Target, the GTP-binding protein Era from Hyphomicrobiales (possibly a single domain): MARLTSDFWVSAYLRQAAHDGLVAVLRRRGASEAGAIFVKLDRLDGTAALYGPAPQSLADDEGNRRFQLILDADPGSIEERVARERRFDSDLWLVEIENRQGDPRLDLVEA

Starting design, an 89-residue minibinder: SEILRQLKELAKKFGNNPNAKEIKEAVEMLEKGESDDPDELLQEIIFALWELLYEIQDDPDYPKWAKLAEILMDYYKRRLRERFEREAQ

Predicted structure:
């Protein structure tokens, strides 16, 4: 089976977040099969982080999507970066998750 | 409610924009109680609202509309938390 479509991945992410007692919301629906997935983490302390797809050269599992940190900043700066990403990729998905512990619940590549 | 009133005001101001039309239609359905799933309509309003905001960043009232989006997001998040609590009981 090929990797999960973007819509299935997002749906599963939202369900898992809810199961864990975390608030996560779909902000923007992207392209169903392969739209790039971006995640905004709000730490609820005035800081936030934006994660996006890891470069292909850092992927090490076809079944799992890997993510990289794009920007760690105030929420306003994150929104400006999202607006820029949207201009380059009209098919992107955006999910918001709140976690005071700062865990985006993502499979992250090491920088 | 105040959120719905402001959403209608926004949708009227930008009435030719497809996202504004979607907001108007979804708000009308919510007000009439015509939805099987009101949270789904709220989600559609959220999608359209953020898309509209990206298109109207130079509007003089943009800070007002951006604040409306924040309030709507907070309201929607509260509804989700309430659903989690019901399903956990």
């Amino acid at each position: 089976m090929a990797r999960l479509t973007s819509d299935f991945w997002v749906s599963a992410y939202l369900r898992q977040a809810a199961h864990d007692g975390l608030v996560a919301v779909l902000r923007r629906r992207g392209a169903s099969e392969a739209g790039a997935i971006f995640v905004k983490l709000d730490r609820l302390d005035g800081t936030a982080a934006l994660y996006g797809p890891a470069p292909q050269s850092l992927a090490d599992d076809e079944g799992n999507r890997r993510f990289q940190l794009i920007l760690d900043a105030d929420p306003g700066s994150i929104e400006e970066r999202v607006a820029r990403e949207r201009r380059f990729d009209s098919d992107l998905w955006l999910v918001e998750i709140e976690n005071r512990q700062g865990d985006p619940r993502l499979d992250l590549v090491e920088a | 409610s105040e959120i719905l009133r402001q959403l209608k005001e926004l949708a009227k101001k930008f009435g030719n924009n497809p996202n504004a039309k979607e907001i108007k239609e979804a708000v009308e359905m919510l007000e009439k109680g015509e939805s099987d799933d009101p949270d789904e309509l709220l989600q559609e309003i959220i999608f359209a609202l953020w898309e509209l905001l990206y298109e109207i960043q130079d509007d003089p009232d943009y800070p007002k509309w951006a604040k409306l989006a924040e309030i709507l997001m907070d309201y929607y998040k509260r509804r989700l938390r309430e659903r989690f609590e019901r399903e956990a009981q």

The site centered on a target strand running from hydrophobic V23, A24, V25 and L26 into basic R27 and R28. Binder helix 3 faced the basic end, along with the target's R29 and R86. Helix 4 covered the valines and reached the target's acidic pair, E96 and E98. All structures and effects on binding described here were computational predictions, not experimental measurements.

## Mutant 1: F47→L/W50→Y

On binder helix 3, F47 lay against target L26, R27, R28 and R29, and W50 rested on R27. With both made smaller, the modelled interface improved, and this mutant became the baseline, the design on which further mutations were made.

L47 kept all but the R29 contact, and Y50 stayed on R27. Elsewhere, binder F84 gained target L22 and V23, while binder Y54 lost A83. The smaller side chains may have let the helices settle better, though neither mutation could be credited alone.

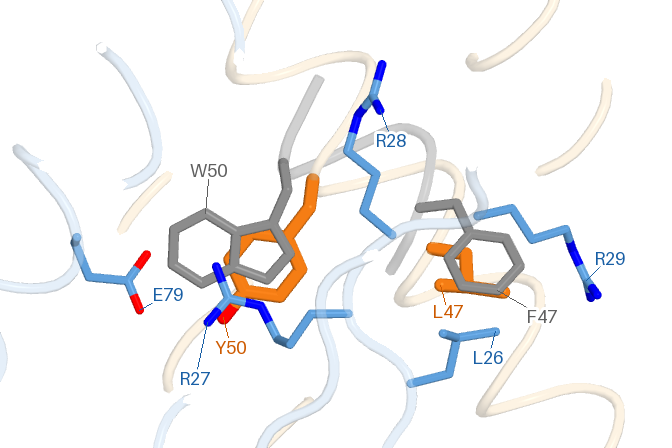
F47→L/W50→Y near target L26, R27, R28 and R29, with old side chains gray, new ones orange and target residues blue. The close-ups each come from a single predicted structure, whose polar contacts are dashed; only those that persist from model to model count as bonds in the text.

## Mutant 2: Y76→I/K77→N

On helix 4, Y76 touched target V25, while K77 lay across V23, V25 and E98 and formed salt bridges with E96 and E98. The mutant ranked far worse than the baseline.

I76 only grazed V25. N77 kept V23 and hydrogen-bonded to E98, but a short, neutral amide cannot form salt bridges. Their loss probably mattered, perhaps compounded by thinner packing on V25.

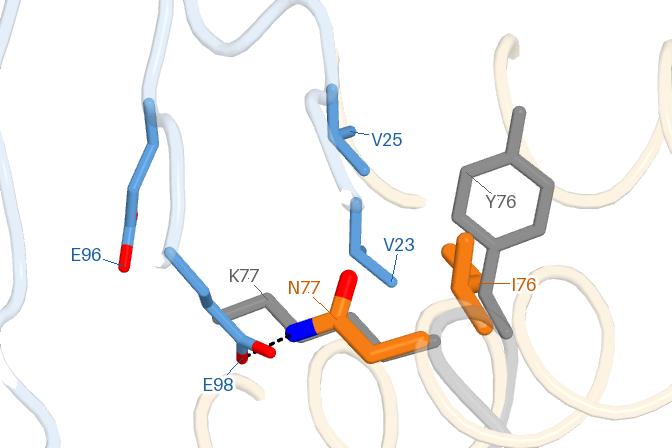
Y76→I/K77→N beside target V23, V25, E96 and E98.

## Mutant 3: E44→P/R81→K

E44 on helix 3 paired with target R29, and R81 on helix 4 touched V23 and paired with E98. Together the mutations were predicted to be harmless, but brought no gain and were not kept.

P44 made no lasting target contact, and K81 merely brushed V23. Both salt bridges therefore seemed dispensable.

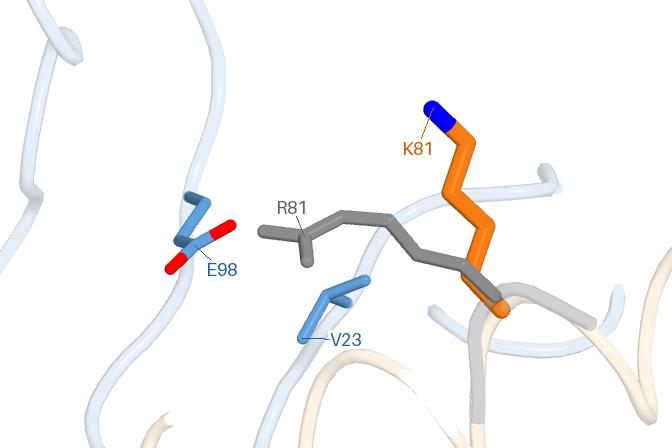
R81→K with target V23 and E98.

## Mutant 4: E51→A

E51 on helix 3 formed salt bridges with target R28 and R86. The calculation disfavored trimming it to alanine.

A51 had no stable contact, and the binder shifted, parting its L47 from target R27 and its R81 from V23. The carboxylate likely helped hold the whole binder in position.

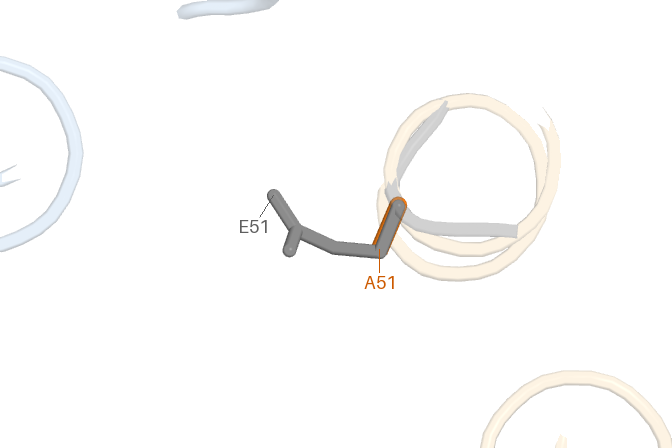
E51→A, with the old binder laid onto the new pose and no target residue near enough to draw.

## Mutant 5: M73→A

M73 on helix 4 nestled against target V25 and R27. The modelled interface deteriorated with alanine in its place.

A73 reached neither residue. Methionine's long, flexible side chain presumably supplied useful nonpolar packing against the valine and the hydrocarbon part of the arginine.

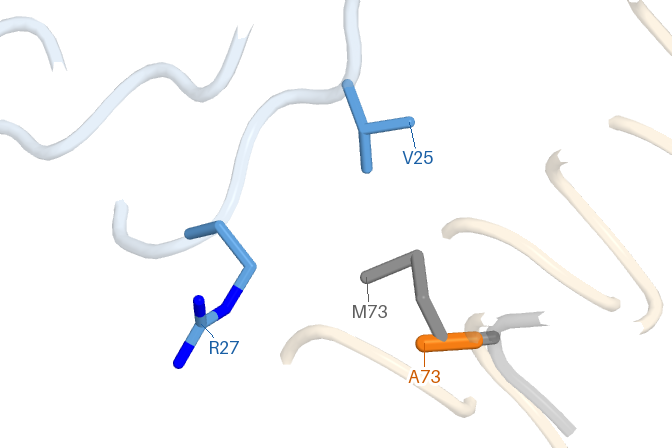
M73→A next to target V25 and R27.

## Mutant 6: E51→N/R81→E

In the baseline, binder E51 paired with target R28 and R86, and binder R81 met V23 and E98. Neutralizing the first charge and reversing the second was predicted to be very harmful.

N51 still reached both arginines, but through hydrogen bonds in place of salt bridges, and E81 hardly touched V23. Weaker attraction at 51 and an acid in the vicinity of target E98 may both have contributed.

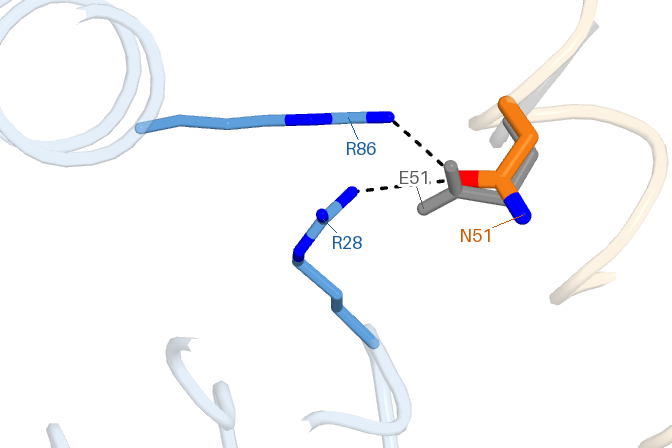
E51→N with target R28 and R86.

## Mutant 7: K77→R

Binder K77 joined packing on the target valines with salt bridges to E96 and E98. Arginine ranked about the same, so lysine stayed.

R77 kept both salt bridges and the V23 contact, but no longer packed against V25 or E98. This suggested that a positive charge reaching the acidic pair mattered more than the exact packing.

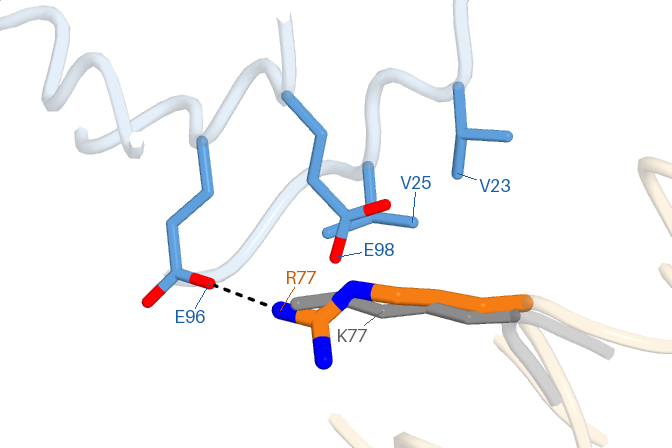
K77→R among target V23, V25, E96 and E98.

## Mutant 8: E51→Q/K77→G

These mutations replaced the binder residues that bridged to target R28 and R86 on one side and E96 and E98 on the other. The calculation strongly disfavored the pair.

Q51 only skimmed R28 and R29, and G77 scarcely met V23. New packing of binder Q43 on target L26 did not compensate. Losing both charges was the likely cause, and glycine may also have loosened helix 4.

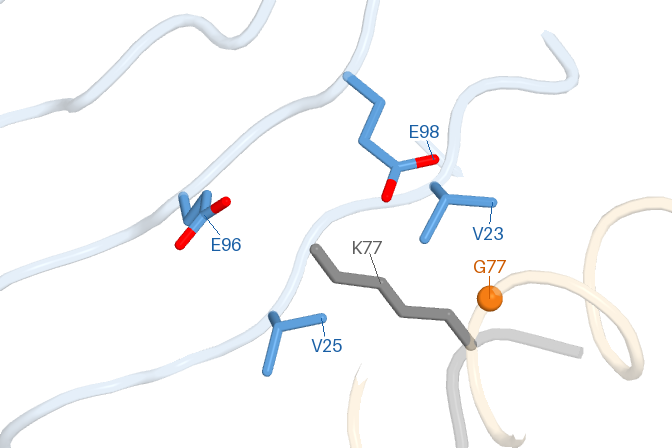
K77→G opposite target V23, V25, E96 and E98.

## Mutant 9: E51→Y/K77→I

Here E51, the partner of target R28 and R86, became aromatic, and K77, the partner of E96 and E98, became branched and nonpolar. The mutant ranked far below the baseline.

The binder could not be placed reliably, so no new contacts could be read. Uncharged bulk apparently could not stand in for the salt bridges.

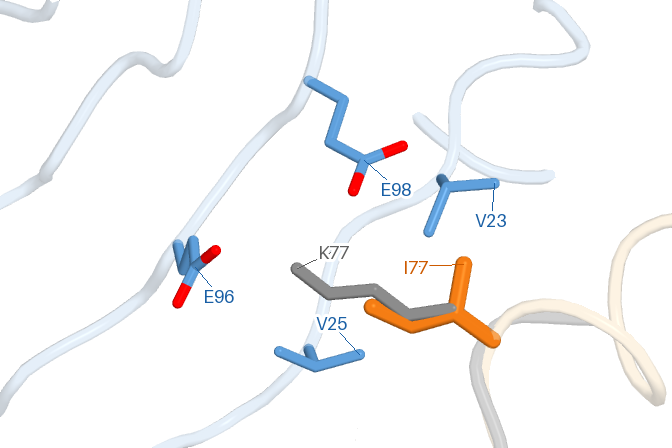
K77→I, with the mutant laid onto the baseline pose near target V23, V25, E96 and E98.

## Mutant 10: L47→I/L80→M

Binder L47 sat on target L26, R27 and R28, while L80 on helix 4 lightly touched V23, A24 and V25. The modelled interface was about as good as before, and the baseline stood.

I47 contacted L26 and R29, and M80 just reached V23. Both positions seemed to tolerate another nonpolar side chain of similar size.

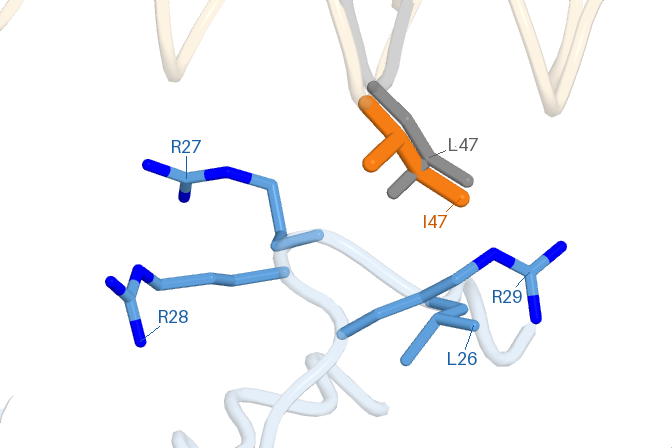
L47→I along target L26, R27, R28 and R29.

## Mutant 11: F84→N

Toward the end of helix 4, F84 leaned on target A18, G21, L22 and V23, where a helix turned into the strand. Asparagine was favored by the calculation and was carried into the new baseline.

N84 traded that packing for a hydrogen bond to the backbone of L22. Loops often leave backbone groups available, so a small amide may have suited this spot better than a large ring.

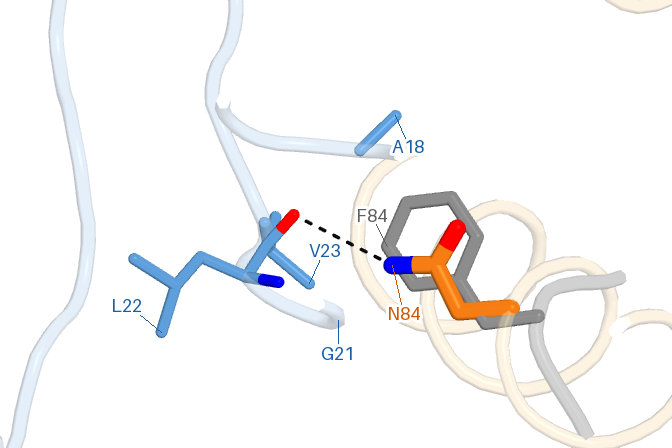
F84→N beside target A18, G21, L22 and V23.

## Mutant 12: K77→Y/L80→W

Binder K77 spanned the target valines to reach E96 and E98, and L80 made only glancing contact with V23, A24 and V25. Aromatic rings at both positions were predicted to be severely harmful.

No dependable pose emerged. Loss of the charge at 77 would fit the earlier mutants, although tryptophan could also have crowded the strand.

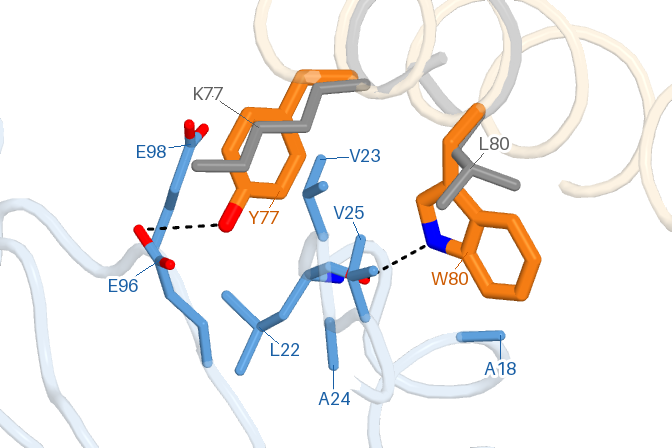
K77→Y/L80→W with target residues including V23, A24, V25, E96 and E98.

## Mutant 13: L47→W/M73→D

Binder L47 covered target L26, R27 and R28, and M73 covered V25 and R27. With both replaced, the modelled interface deteriorated sharply.

Despite its size, W47 packed only against L26, while D73 put a negative charge close to target E96. Repulsion on top of lost packing was a plausible cause, but each mutation's share was unknown.

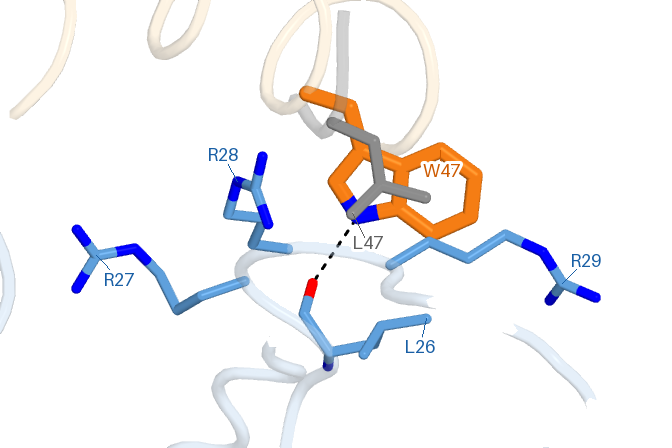
L47→W near target L26, R27, R28 and R29.

## Mutant 14: N84→K

Binder N84 hydrogen-bonded to the backbone of target L22. Lysine ranked worse, and asparagine was retained.

K84 lost that bond and only brushed A18 and G21. Polarity alone was apparently not enough, and the amide's length and geometry probably counted.

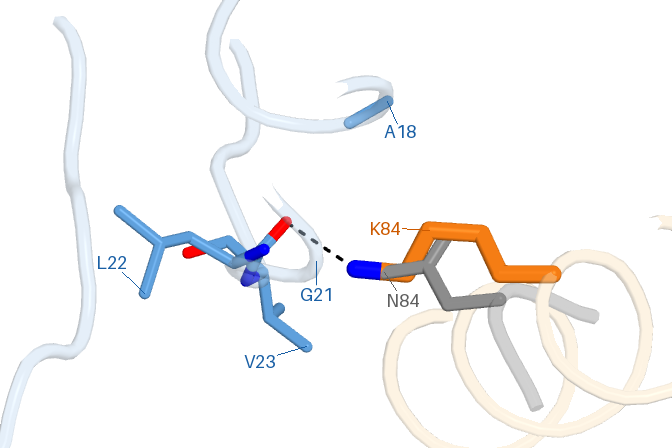
N84→K by target A18, G21, L22 and V23.

## Mutant 15: Y54→E/Y76→L

Y54 on helix 3 rested against target R86, and Y76 on helix 4 against V25. The calculation had no real preference between this mutant and the baseline, which was kept.

E54 still packed against R86 and added salt bridges to it and R28, while L76 held on to V25. Binder Q43 gained packing and a backbone hydrogen bond with target L26, and binder K77 lost its packing on E98. The contacts did not explain why these additions brought no net gain.

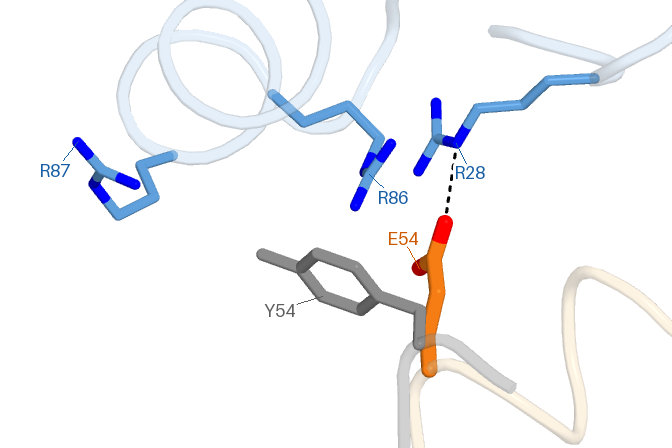
Y54→E facing target R28, R86 and R87.

## Mutant 16: L4→F

L4 on binder helix 1 had no persistent contact with the target. Phenylalanine was predicted to be harmless but no better, and was not adopted.

F4 made no stable contact either, as would be expected outside the binding face.

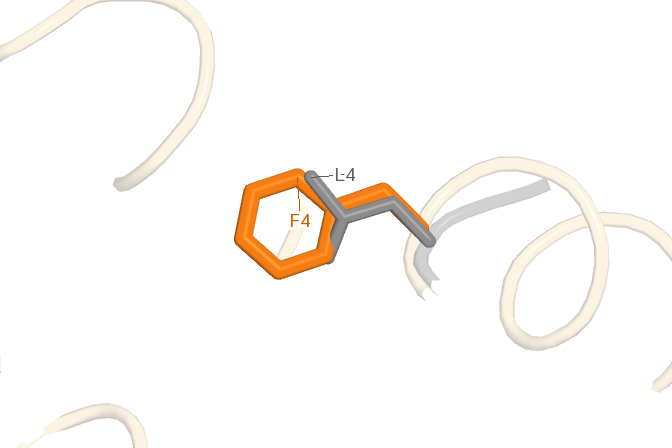
L4→F, with no target residue close enough to show.

## The resulting design and the target's preferences

The best design overall carried F47→L/W50→Y/F84→N: SEILRQLKELAKKFGNNPNAKEIKEAVEMLEKGESDDPDELLQEIILALYELLYEIQDDPDYPKWAKLAEILMDYYKRRLRERNEREAQ

It ranked far better than the starting design, and its interface was predicted with confidence.

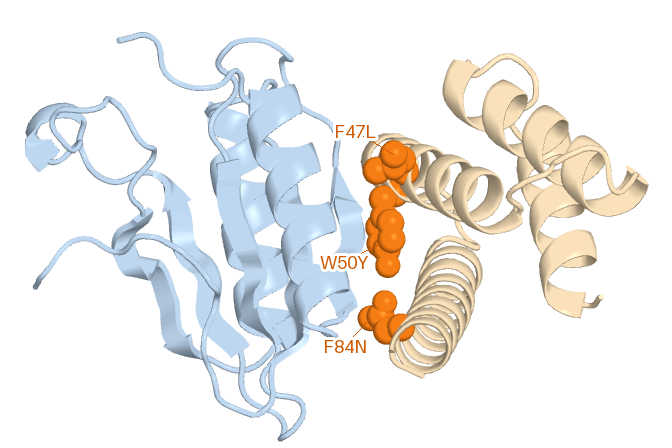
The whole final complex, with the target pale blue, the binder pale orange and side chains that differ from the start as orange spheres.

The predictions favored two opposite charges on the binder: glutamate at 51 for target R28 and R86, and lysine or arginine at 77 for target E96 and E98. They also favored nonpolar cover for the strand, with methionine at 73 over V25 and R27, and leucine at 47 together with tyrosine at 50. At 84 they preferred asparagine, bonded to the target's L22 backbone, over phenylalanine or lysine.

Binder positions 44, 54, 76, 80 and 81 each accepted some change, as did 47 with isoleucine, though only within particular double mutants. Extra salt bridges did not automatically improve predicted binding. The changes to avoid, by these calculations, were removing the charge at 51 or 77 and shortening M73. Acids at 73 or 81, near the target's acidic pair, and tryptophan at 47 or 80 also looked risky, although each was tried only alongside another suspect mutation.